# Shaping an antibody against toxin HicA

The site on the bacterial toxin HicA poses a mixed chemical problem. Lysines and glutamates sit among threonines, isoleucines, a proline and glycines that leave the backbone exposed. A binder has to cover the nonpolar surface while finding partners for the polar groups it shields from water.

Target sequence: MTEKQKRLKADEIIKILSANGFEKAGQKGSHQKWKNNTTGKQVIVPYHKGKQLPIGTLKSIIEGSGIPGKQWK

Starting antibody Fv: VH: DVQLQESGPGLVKPSQSLSLTCSVTGYSITRGLGWNWIRQFPGNKLEWMGYIQGAGNTNYNPSLKNRVSITRDTSKNQFFLKLNSVTAEDTARYYCTRFENFKMYWGQGTLVTVSA VL: DIVMTQSQKFMSTSVGDRVSITCKASQNIRSDVAWYQQKPGQSPKLLIYSASNRHTGVPDRFTGSGSGTDFTLTINNMKSEDLADYFCQQHWDWHVTFGAGTKLELK

Predicted starting complex, target first:
């Protein structure tokens, strides 16, 4: 049995991004832009309080962030 | 476009320090998540030695017991490896690498032999 | 440390064969494995990252599969230029670790 990526809520994602040097850089509607100014990475987090993100969107955020998977478990 | 090139002495005597330079072109070392040193021993075993990140923070393989330090000169876009108190067991090909989006990009590697 | 085990040090194969190289992680790392090809005198070359994502320019005869602890690199229609050492590497943690490698040889 393989361990799947746990779905996360936007606030949980933002906490991990913040711990890894990302800062909120803008917002358009529910979409928040988070940017790490040291690395130049940016990701878009769809923010809907209390709602888990679709797994595909979460995986795109993880890959775009460059943060190792251990921190997203 | 991003290239990494290792340089430094190919022969080091036991108990001395090994010092290597990685020269980076096409990308600033003040950016990015991982500027690494990795070595490959005779027999092909690969060992991660440590990194310096774009922000300047470092992380080292604890198996090297604080013999390793990684520093940089941002004005020359270079980062450096220093390995103290070497023995013959430190004979290896040393690579500098860029780790980006879970992909590792390797320099050519430079052979360092530790021998009396 | 996360130990990456490639139980096959050598594999004998022929041109045109389908070859599968395995790698086992000492803990669940989801899909956080990369595969590298290394030819004599050359640095490692990235083939696959995140278990199954082919790096740009890598022929589609190279495929990666697996999740959790068990991972496989498969070469379909083996070519003579594919004779090399192959290494798995976990990128689950900042402290990356590598398998010991699998050398493909001609029968």
């Amino acid at each position: 049995m393989t361990e799947k990526q746990k779905r996360l809520k936007a606030d949980e994602i933002i906490k991990i991004l913040s711990a890894n040097g990302f800062e909120k850089a803008g917002q358009k509607g529910s979409h928040q832009k988070w940017k790490n100014n040291t690395t130049g990475k940016q990701v878009i987090v769809p923010y809907h309080k209390g709602k888990q993100l679709p797994i595909g969107t979460l995986k795109s955020i993880i890959e775009g962030s460059g943060i190792p998977g251990k921190q997203w478990k | 476009d991003v290239q990494l090139q290792e340089s430094g002495p190919g022969l080091v005597k036991p108990s001395q320090s090994l010092s290597l330079t990685c020269s980076v072109t096409g990308y600033s070392i003040t950016r990015g998540l991982g500027w690494n040193w990795i070595r490959q021993f005779p027999g092909n075993k690969l060992e991660w030695m440590g990194y310096i990140q774009g922000a300047g923070n470092t992380n080292y393989n604890p198996s090297l017991k604080n013999r390793v330090s990684i520093t940089r000169d941002t004005s020359k876009n270079q980062f450096f490896l220093k390995l103290n108190s070497v023995t013959a067991e430190d004979t290896a090909r040393y690579y500098c690498t860029r780790f980006e989006n879970f992909k590792m990009y390797w320099g050519q590697g430079t052979l360092v032999t530790v021998s009396a | 440390d996360i130990v990456m085990t490639q139980s096959q040090k050598f594999m004998s194969t022929s041109v045109g064969d389908r070859v599968s190289i395995t790698c086992k992680a000492s803990q669940n790392i989801r899909s956080d494995v990369a595969w590298y090809q290394q030819k004599p005198g050359q640095s490692p070359k990235l083939l696959i990252y995140s278990a199954s994502n082919r790096h740009t320019g890598v022929p589609d005869r190279f495929t990666g599969s697996g999740s959790g602890t068990d991972f496989t690199l498969t070469i379909n229609n083996m070519k003579s230029e594919d004779l090399a050492d192959y290494f798995c590497q976990q990128h689950w943690d900042w402290h990356v670790t590598f398998g010991a490698g699998t050398k493909l040889e001609l029968k």

Residues are numbered sequentially along each chain. Binder residues are marked heavy or light, and all others belong to HicA. The interfaces are predicted, and every change in binding is computed from them, not measured.

## Round 1

Problem: Heavy Phe102 packs against Ile62, Glu63, Gly66 and Ile67. Light Arg30 lies against Glu3, Lys4, Gln5 and Lys73, hydrogen bonding to Gln5. What happens with aspartate in place of heavy Phe102 and valine in place of light Arg30?

Solution: The pair is predicted to weaken binding, and no reliable pose emerges. Aspartate probably suits the isoleucine patch poorly, and valine cannot make arginine's hydrogen bond. Either could be responsible.

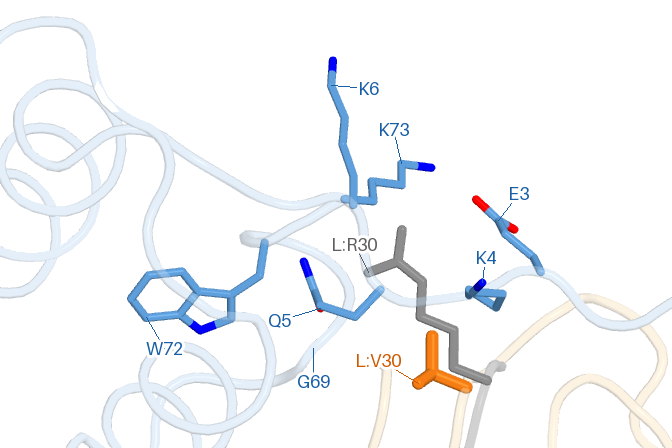
Valine in place of light Arg30, overlaid on the earlier pose near Glu3, Lys4 and Gln5, with the old side chain gray, the new one orange and target residues blue. Dashes in these pictures mark polar contacts in a single prediction; the discussion ignores those that don't recur across predictions.

## Round 2

Problem: Light His95 has no lasting contact with HicA. Does aspartate in its place matter?

Solution: It is predicted to impair binding, and the antibody's placement becomes uncertain. Contacts do not explain this, though the new charge might disturb the third light-chain loop.

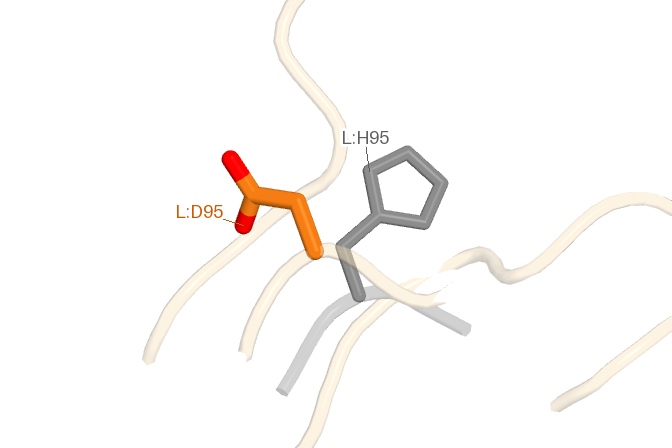
Aspartate in place of light His95, with no target residue close enough to show.

## Round 3

Problem: Heavy Leu33 rests on Thr39 and Gly66, and heavy Glu100 forms a salt bridge with Lys41. How does the design fare with glutamine in place of Leu33 and asparagine in place of Glu100?

Solution: It is a better predicted binder and becomes the best design so far. Heavy Gln33 keeps leucine's contacts, reaches Lys41 and hydrogen bonds to the Ser65 backbone. Heavy Asn100 hydrogen bonds to Lys41, and heavy Arg31 now meets Thr38. Neutral amides may satisfy this polar patch at less cost than burying a charge, but neither substitution is tested alone.

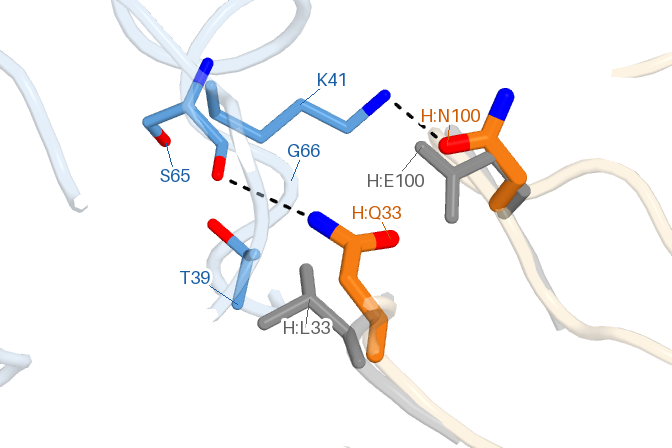
Glutamine in place of heavy Leu33 and asparagine in place of heavy Glu100, beside Thr39, Lys41, Ser65 and Gly66.

## Round 4

Problem: Heavy Arg31 packs against Thr38. What does tyrosine in its place do?

Solution: It is predicted to weaken binding sharply, leaving no dependable pose. One contact hardly explains so much. In this version of the antibody, arginine's charge or flexibility may matter.

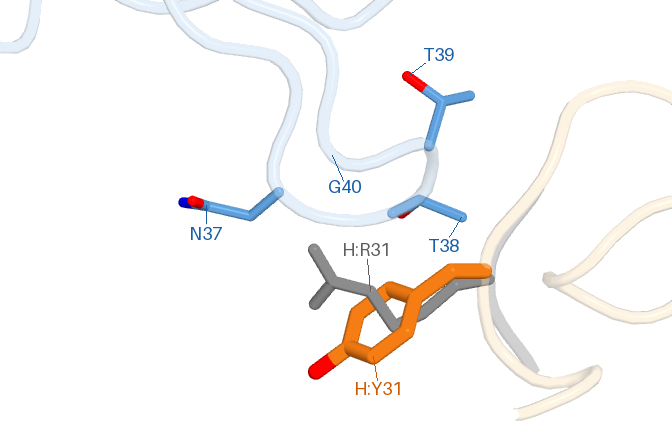
Tyrosine in place of heavy Arg31, overlaid on the earlier pose near Asn37, Thr38 and Thr39.

## Round 5

Problem: Heavy Arg31 touches Thr38, and light Asn28 touches Glu3. What follows from tyrosine in place of heavy Arg31 with isoleucine in place of light Asn28?

Solution: This is a much poorer predicted binder, with no settled position on HicA. Tyrosine alone already gives a large loss, so little can be inferred about isoleucine.

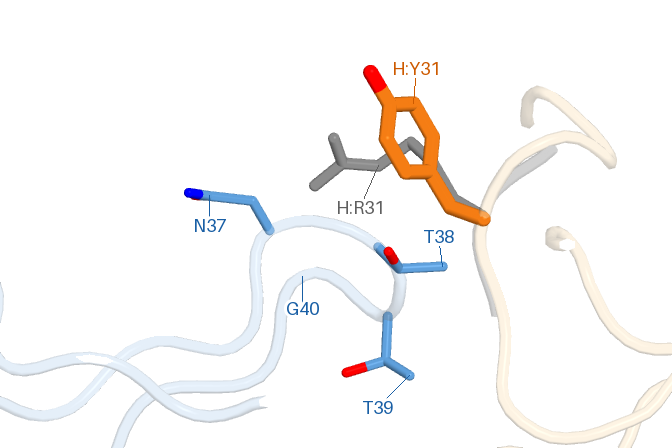
Tyrosine in place of heavy Arg31, superimposed on the earlier pose beside Asn37, Thr38 and Thr39.

## Round 6

Problem: Heavy Ala55 grazes Thr38, the residue that heavy Arg31 rests on. How does threonine in place of Ala55 combine with tyrosine in place of Arg31?

Solution: The combination is predicted to destabilize the complex greatly, and the pose is again unresolved. Threonine's added bulk and hydroxyl apparently cannot compensate for the substitution at heavy 31.

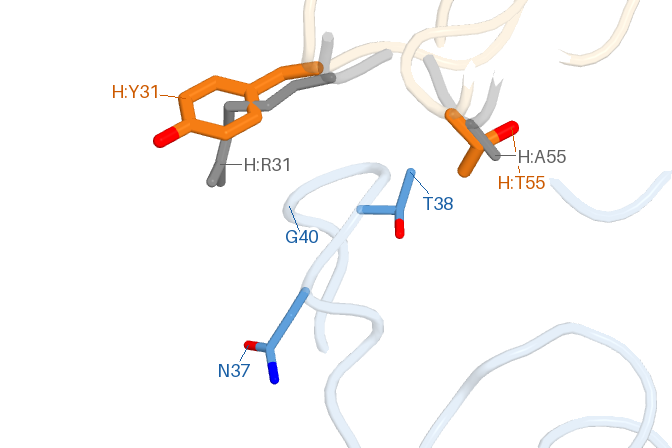
Tyrosine in place of heavy Arg31 and threonine in place of heavy Ala55, overlaid on the earlier pose near Asn37 and Thr38.

## Round 7

Problem: Heavy Gln53 makes no steady contact with the target. What is the effect of asparagine in its place?

Solution: The substitution is predicted to be helpful and joins the best design so far. Asparagine makes no steady contact either, so the interface offers no direct explanation. The shorter amide may help the second heavy-chain loop settle.

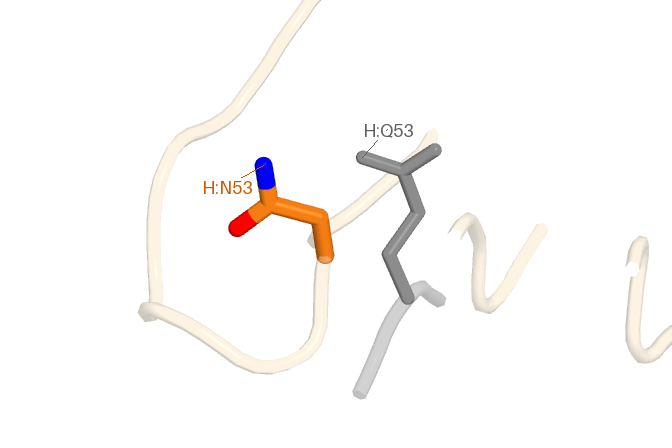
Asparagine in place of heavy Gln53, with no target residue near enough to draw.

## Round 8

Problem: Light Asn28 lies against Glu3, and light Trp94 against Pro68. What comes of arginine in place of Asn28 and methionine in place of Trp94?

Solution: Together they are predicted to impair binding. Light Arg28 gains a salt bridge with Glu3, light Met94 still touches Pro68, and light Trp92 adds a backbone hydrogen bond to Gly69. However, heavy Gln33 loses its hydrogen bond to the Ser65 backbone, and light Asp32 loses one to the Gly69 backbone. An exposed salt bridge may not repay these losses, and methionine may cover proline less well than a flat ring does.

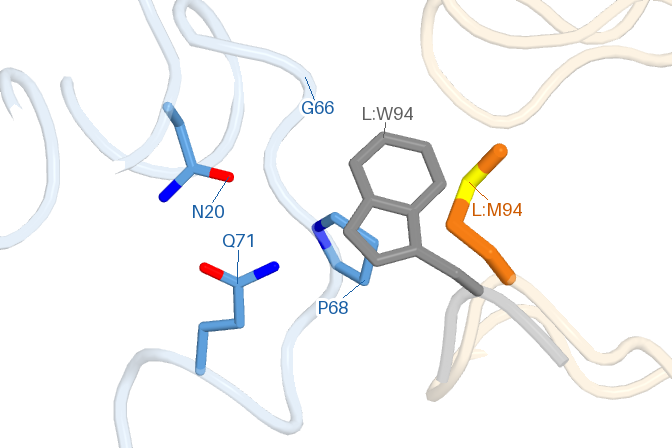
Methionine in place of light Trp94, near Gly66, Pro68 and Gln71.

## Round 9

Problem: Heavy Tyr27 brushes Thr39, heavy Arg31 meets Thr38, light Asn28 meets Glu3, and light Arg30 packs and hydrogen bonds with Gln5. What happens with phenylalanine in place of heavy Tyr27, glycine in place of both heavy Arg31 and light Asn28, and lysine in place of light Arg30?

Solution: The set is predicted to be very harmful, and no trustworthy pose results. Two glycines remove side-chain contacts and may loosen both loops, while lysine keeps arginine's charge without its hydrogen-bonding geometry.

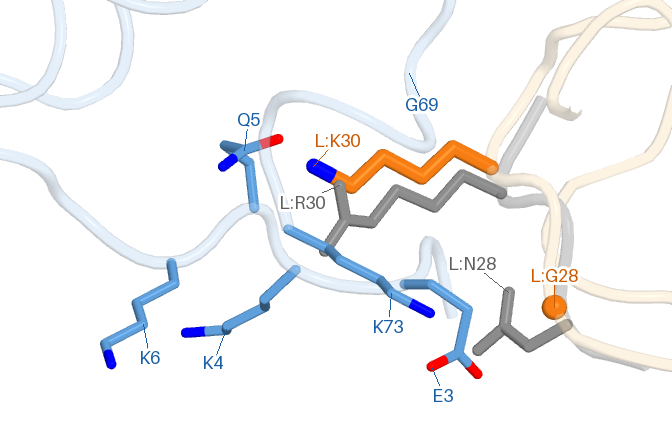
Lysine in place of light Arg30 and glycine in place of light Asn28, overlaid on the earlier pose near Glu3, Lys4 and Gln5.

## Round 10

Problem: Heavy Asn101 packs against Lys41, and heavy Phe102 against Gly66 and Ile67. Light Arg30 hydrogen bonds to Gln5, and light His91 skims Pro68 and Gly69. What is the result of aspartate in place of heavy Asn101, isoleucine in place of heavy Phe102, leucine in place of light Arg30 and serine in place of light His91?

Solution: The variant is a far poorer predicted binder that cannot be placed with confidence. Aspartate could in principle pair with Lys41, but losing the phenyl ring and arginine's hydrogen bond may outweigh that. The four effects cannot be separated.

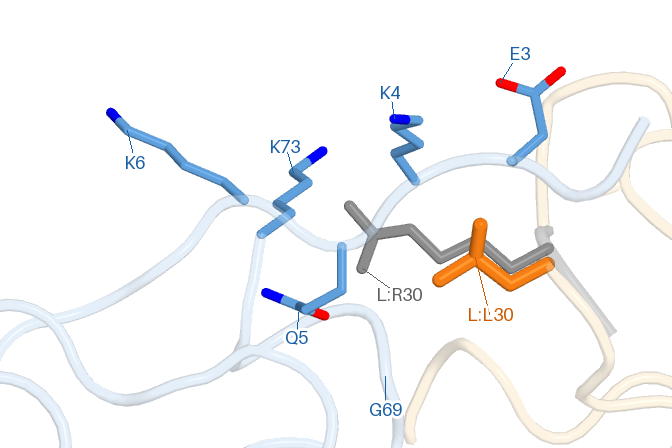
Leucine in place of light Arg30, overlaid on the earlier pose near Glu3, Lys4 and Gln5.

## Round 11

Problem: Heavy Gly32 shares a backbone hydrogen bond with Thr38, heavy Asn101 touches Lys41, and light Arg30 hydrogen bonds to Gln5. Light Trp92 covers Gly69, Lys70 and Lys73, with a backbone hydrogen bond to Lys70. What about leucine in place of both heavy Gly32 and heavy Asn101, tryptophan in place of light Arg30 and serine in place of light Trp92?

Solution: These substitutions are predicted to weaken binding severely, and the pose is undetermined. Leucine may crowd the close backbone approach at Thr38, and serine offers little of tryptophan's surface, though no single cause is isolated.

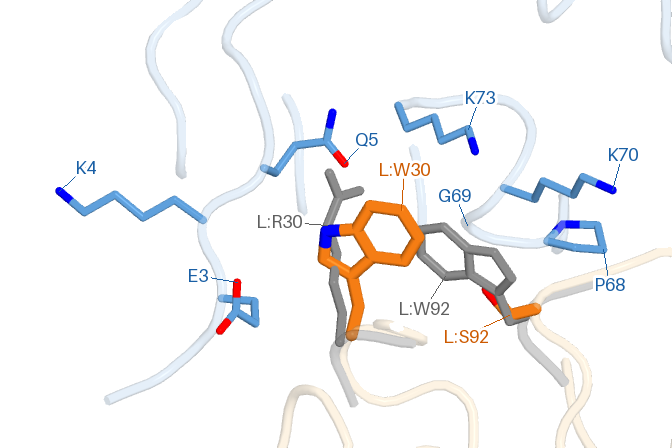
Tryptophan in place of light Arg30 and serine in place of light Trp92, overlaid on the earlier pose near Gln5, Gly69 and Lys70.

## Round 12

Problem: Heavy Arg31 rests on Thr38 and light Asn28 on Glu3, while heavy Phe99 and Met104 have no stable target contacts. What happens with tyrosine in place of heavy Arg31, arginine in place of heavy Phe99, leucine in place of heavy Met104 and isoleucine in place of light Asn28?

Solution: The set is predicted to strengthen binding greatly, and all four are carried forward. Heavy Tyr31 only brushes Asn37 and Thr38, heavy Arg99 grazes Gly66 and Pro68, heavy Leu104 makes no steady contact, and light Ile28 packs against Glu3. Heavy Gln33 and Asn100 gain contacts with Lys41, and heavy Ala55 settles on Thr38. Heavy Gln33 lets go of Gly66, and light Trp92 of Lys73.

Round 5 has the same tyrosine and isoleucine, so the reversal points to heavy Arg99, Leu104 or the inherited Asn53. They may reshape the loops, or Arg99 may restore the charge lost at heavy 31.

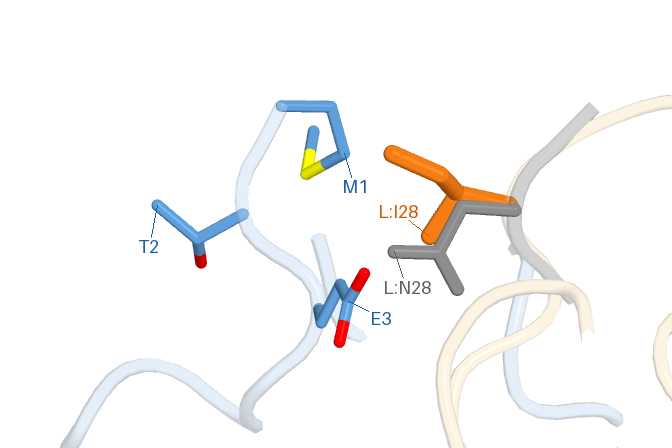
Isoleucine in place of light Asn28, beside Met1, Thr2 and Glu3.

## Round 13

Problem: Heavy Thr30 makes glancing contact with Thr38. Does serine in its place change anything?

Solution: It is predicted to be harmless but no real gain, so threonine stays. Serine touches Thr38 just as lightly, suggesting that the methyl group contributes little.

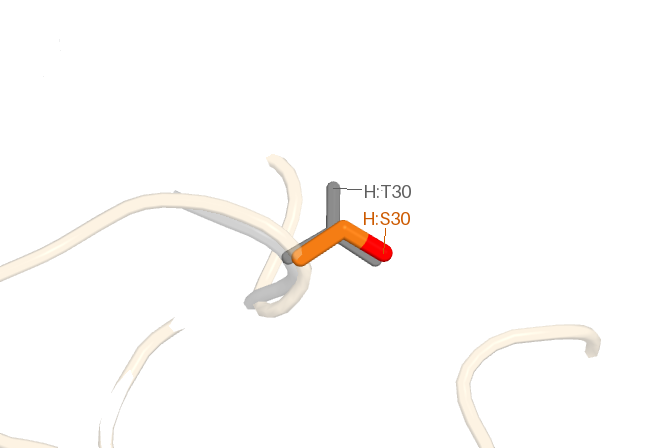
Serine in place of heavy Thr30, with no target residue close enough to appear.

## Round 14

Problem: Heavy Ala55 packs against Thr38, light Ile28 against Glu3, and light Trp94 against Pro68. Light Arg30 spans Glu3, Lys4 and Gln5, hydrogen bonding to Gln5. What follows from tyrosine in place of both heavy Ala55 and light Ile28, glycine in place of light Arg30 and threonine in place of light Trp94?

Solution: They are predicted to destabilize the complex markedly, with no credible pose. Tyrosine may be too large where alanine fits, while glycine and threonine give up broad contact surfaces.

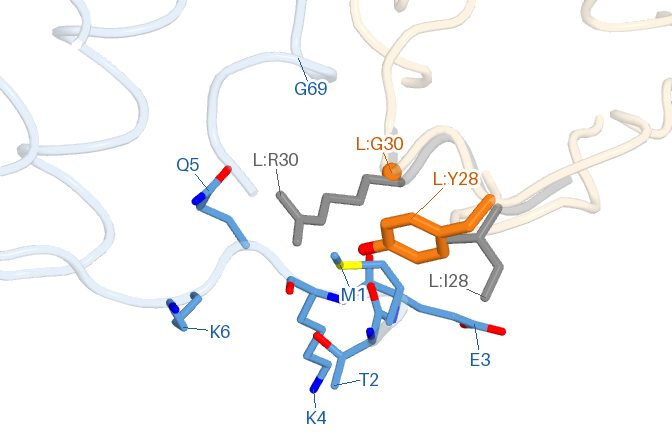
Glycine in place of light Arg30 and tyrosine in place of light Ile28, overlaid on the earlier pose near Glu3, Lys4 and Gln5.

## Round 15

Problem: Heavy Tyr31 brushes Asn37 and Thr38, heavy Asn100 hydrogen bonds to Lys41, heavy Phe102 covers Ile62, Glu63, Gly66 and Ile67, and light Asn53 grazes Glu63. How does the design fare with phenylalanine in place of heavy Tyr31, glutamine in place of heavy Asn100, lysine in place of heavy Phe102 and valine in place of light Asn53?

Solution: The group is predicted to impair binding heavily, leaving the placement in doubt. Lysine on the isoleucine patch is a plausible cause despite nearby Glu63, but the other three may contribute.

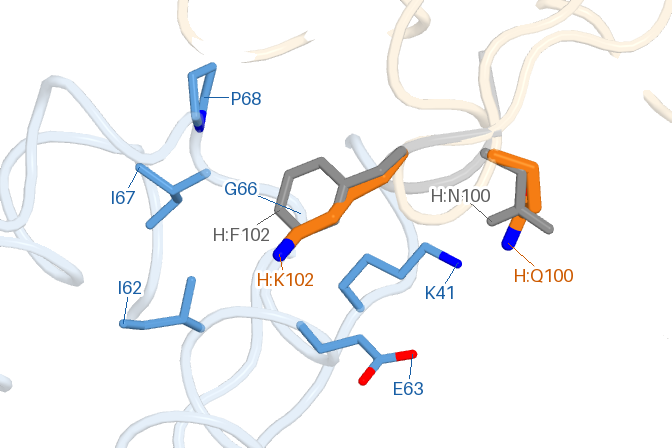
Lysine in place of heavy Phe102 and glutamine in place of heavy Asn100, overlaid on the earlier pose near Lys41, Ile62, Glu63 and Ile67.

## What HicA wants from a binder

The best design overall comes from round 12 and includes the substitutions of rounds 3 and 7. It is a far better predicted binder than the start, with a confidently modelled interface.

Final design: VH: DVQLQESGPGLVKPSQSLSLTCSVTGYSITYGQGWNWIRQFPGNKLEWMGYINGAGNTNYNPSLKNRVSITRDTSKNQFFLKLNSVTAEDTARYYCTRRNNFKLYWGQGTLVTVSA VL: DIVMTQSQKFMSTSVGDRVSITCKASQIIRSDVAWYQQKPGQSPKLLIYSASNRHTGVPDRFTGSGSGTDFTLTINNMKSEDLADYFCQQHWDWHVTFGAGTKLELK

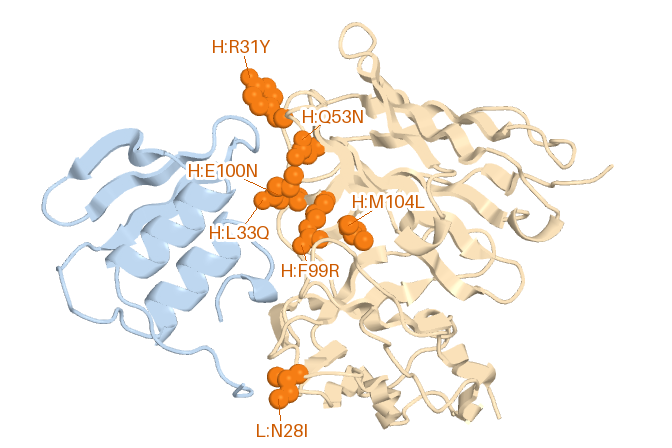
The final complex, with HicA pale blue, the antibody pale orange and side chains that differ from the start as orange spheres.

Around Lys41, the predictions favor neutral amides. Heavy Asn100 hydrogen bonds to the lysine, while heavy Gln33 and Asn101 pack against it and bond to the backbone of Ser65 and of Glu63 and Gly66, respectively. Small residues, heavy Gly32 and Ala55, fit against Thr38.

The favored design also keeps its aromatic rings: heavy Phe102 on Ile62 and Ile67, light Trp94 on Pro68, light Trp92 on Gly69 and Lys70, and light Tyr49 hydrogen bonding to Glu63. Light Arg30 reaches Gln5, light Ile28 rests on Glu3, light Asp32 bonds to the Gly69 backbone, and light Asp93 pairs with Lys70.

The predictions discourage replacing heavy Phe102, light Arg30 or light Trp94, although each is only changed alongside other residues. They also disfavor aspartate at light 95, and accept tyrosine at heavy 31 only in the company of heavy Asn53, Arg99 and Leu104 and light Ile28. Overall, they favor preserving ring packing and backbone hydrogen bonds over adding salt bridges.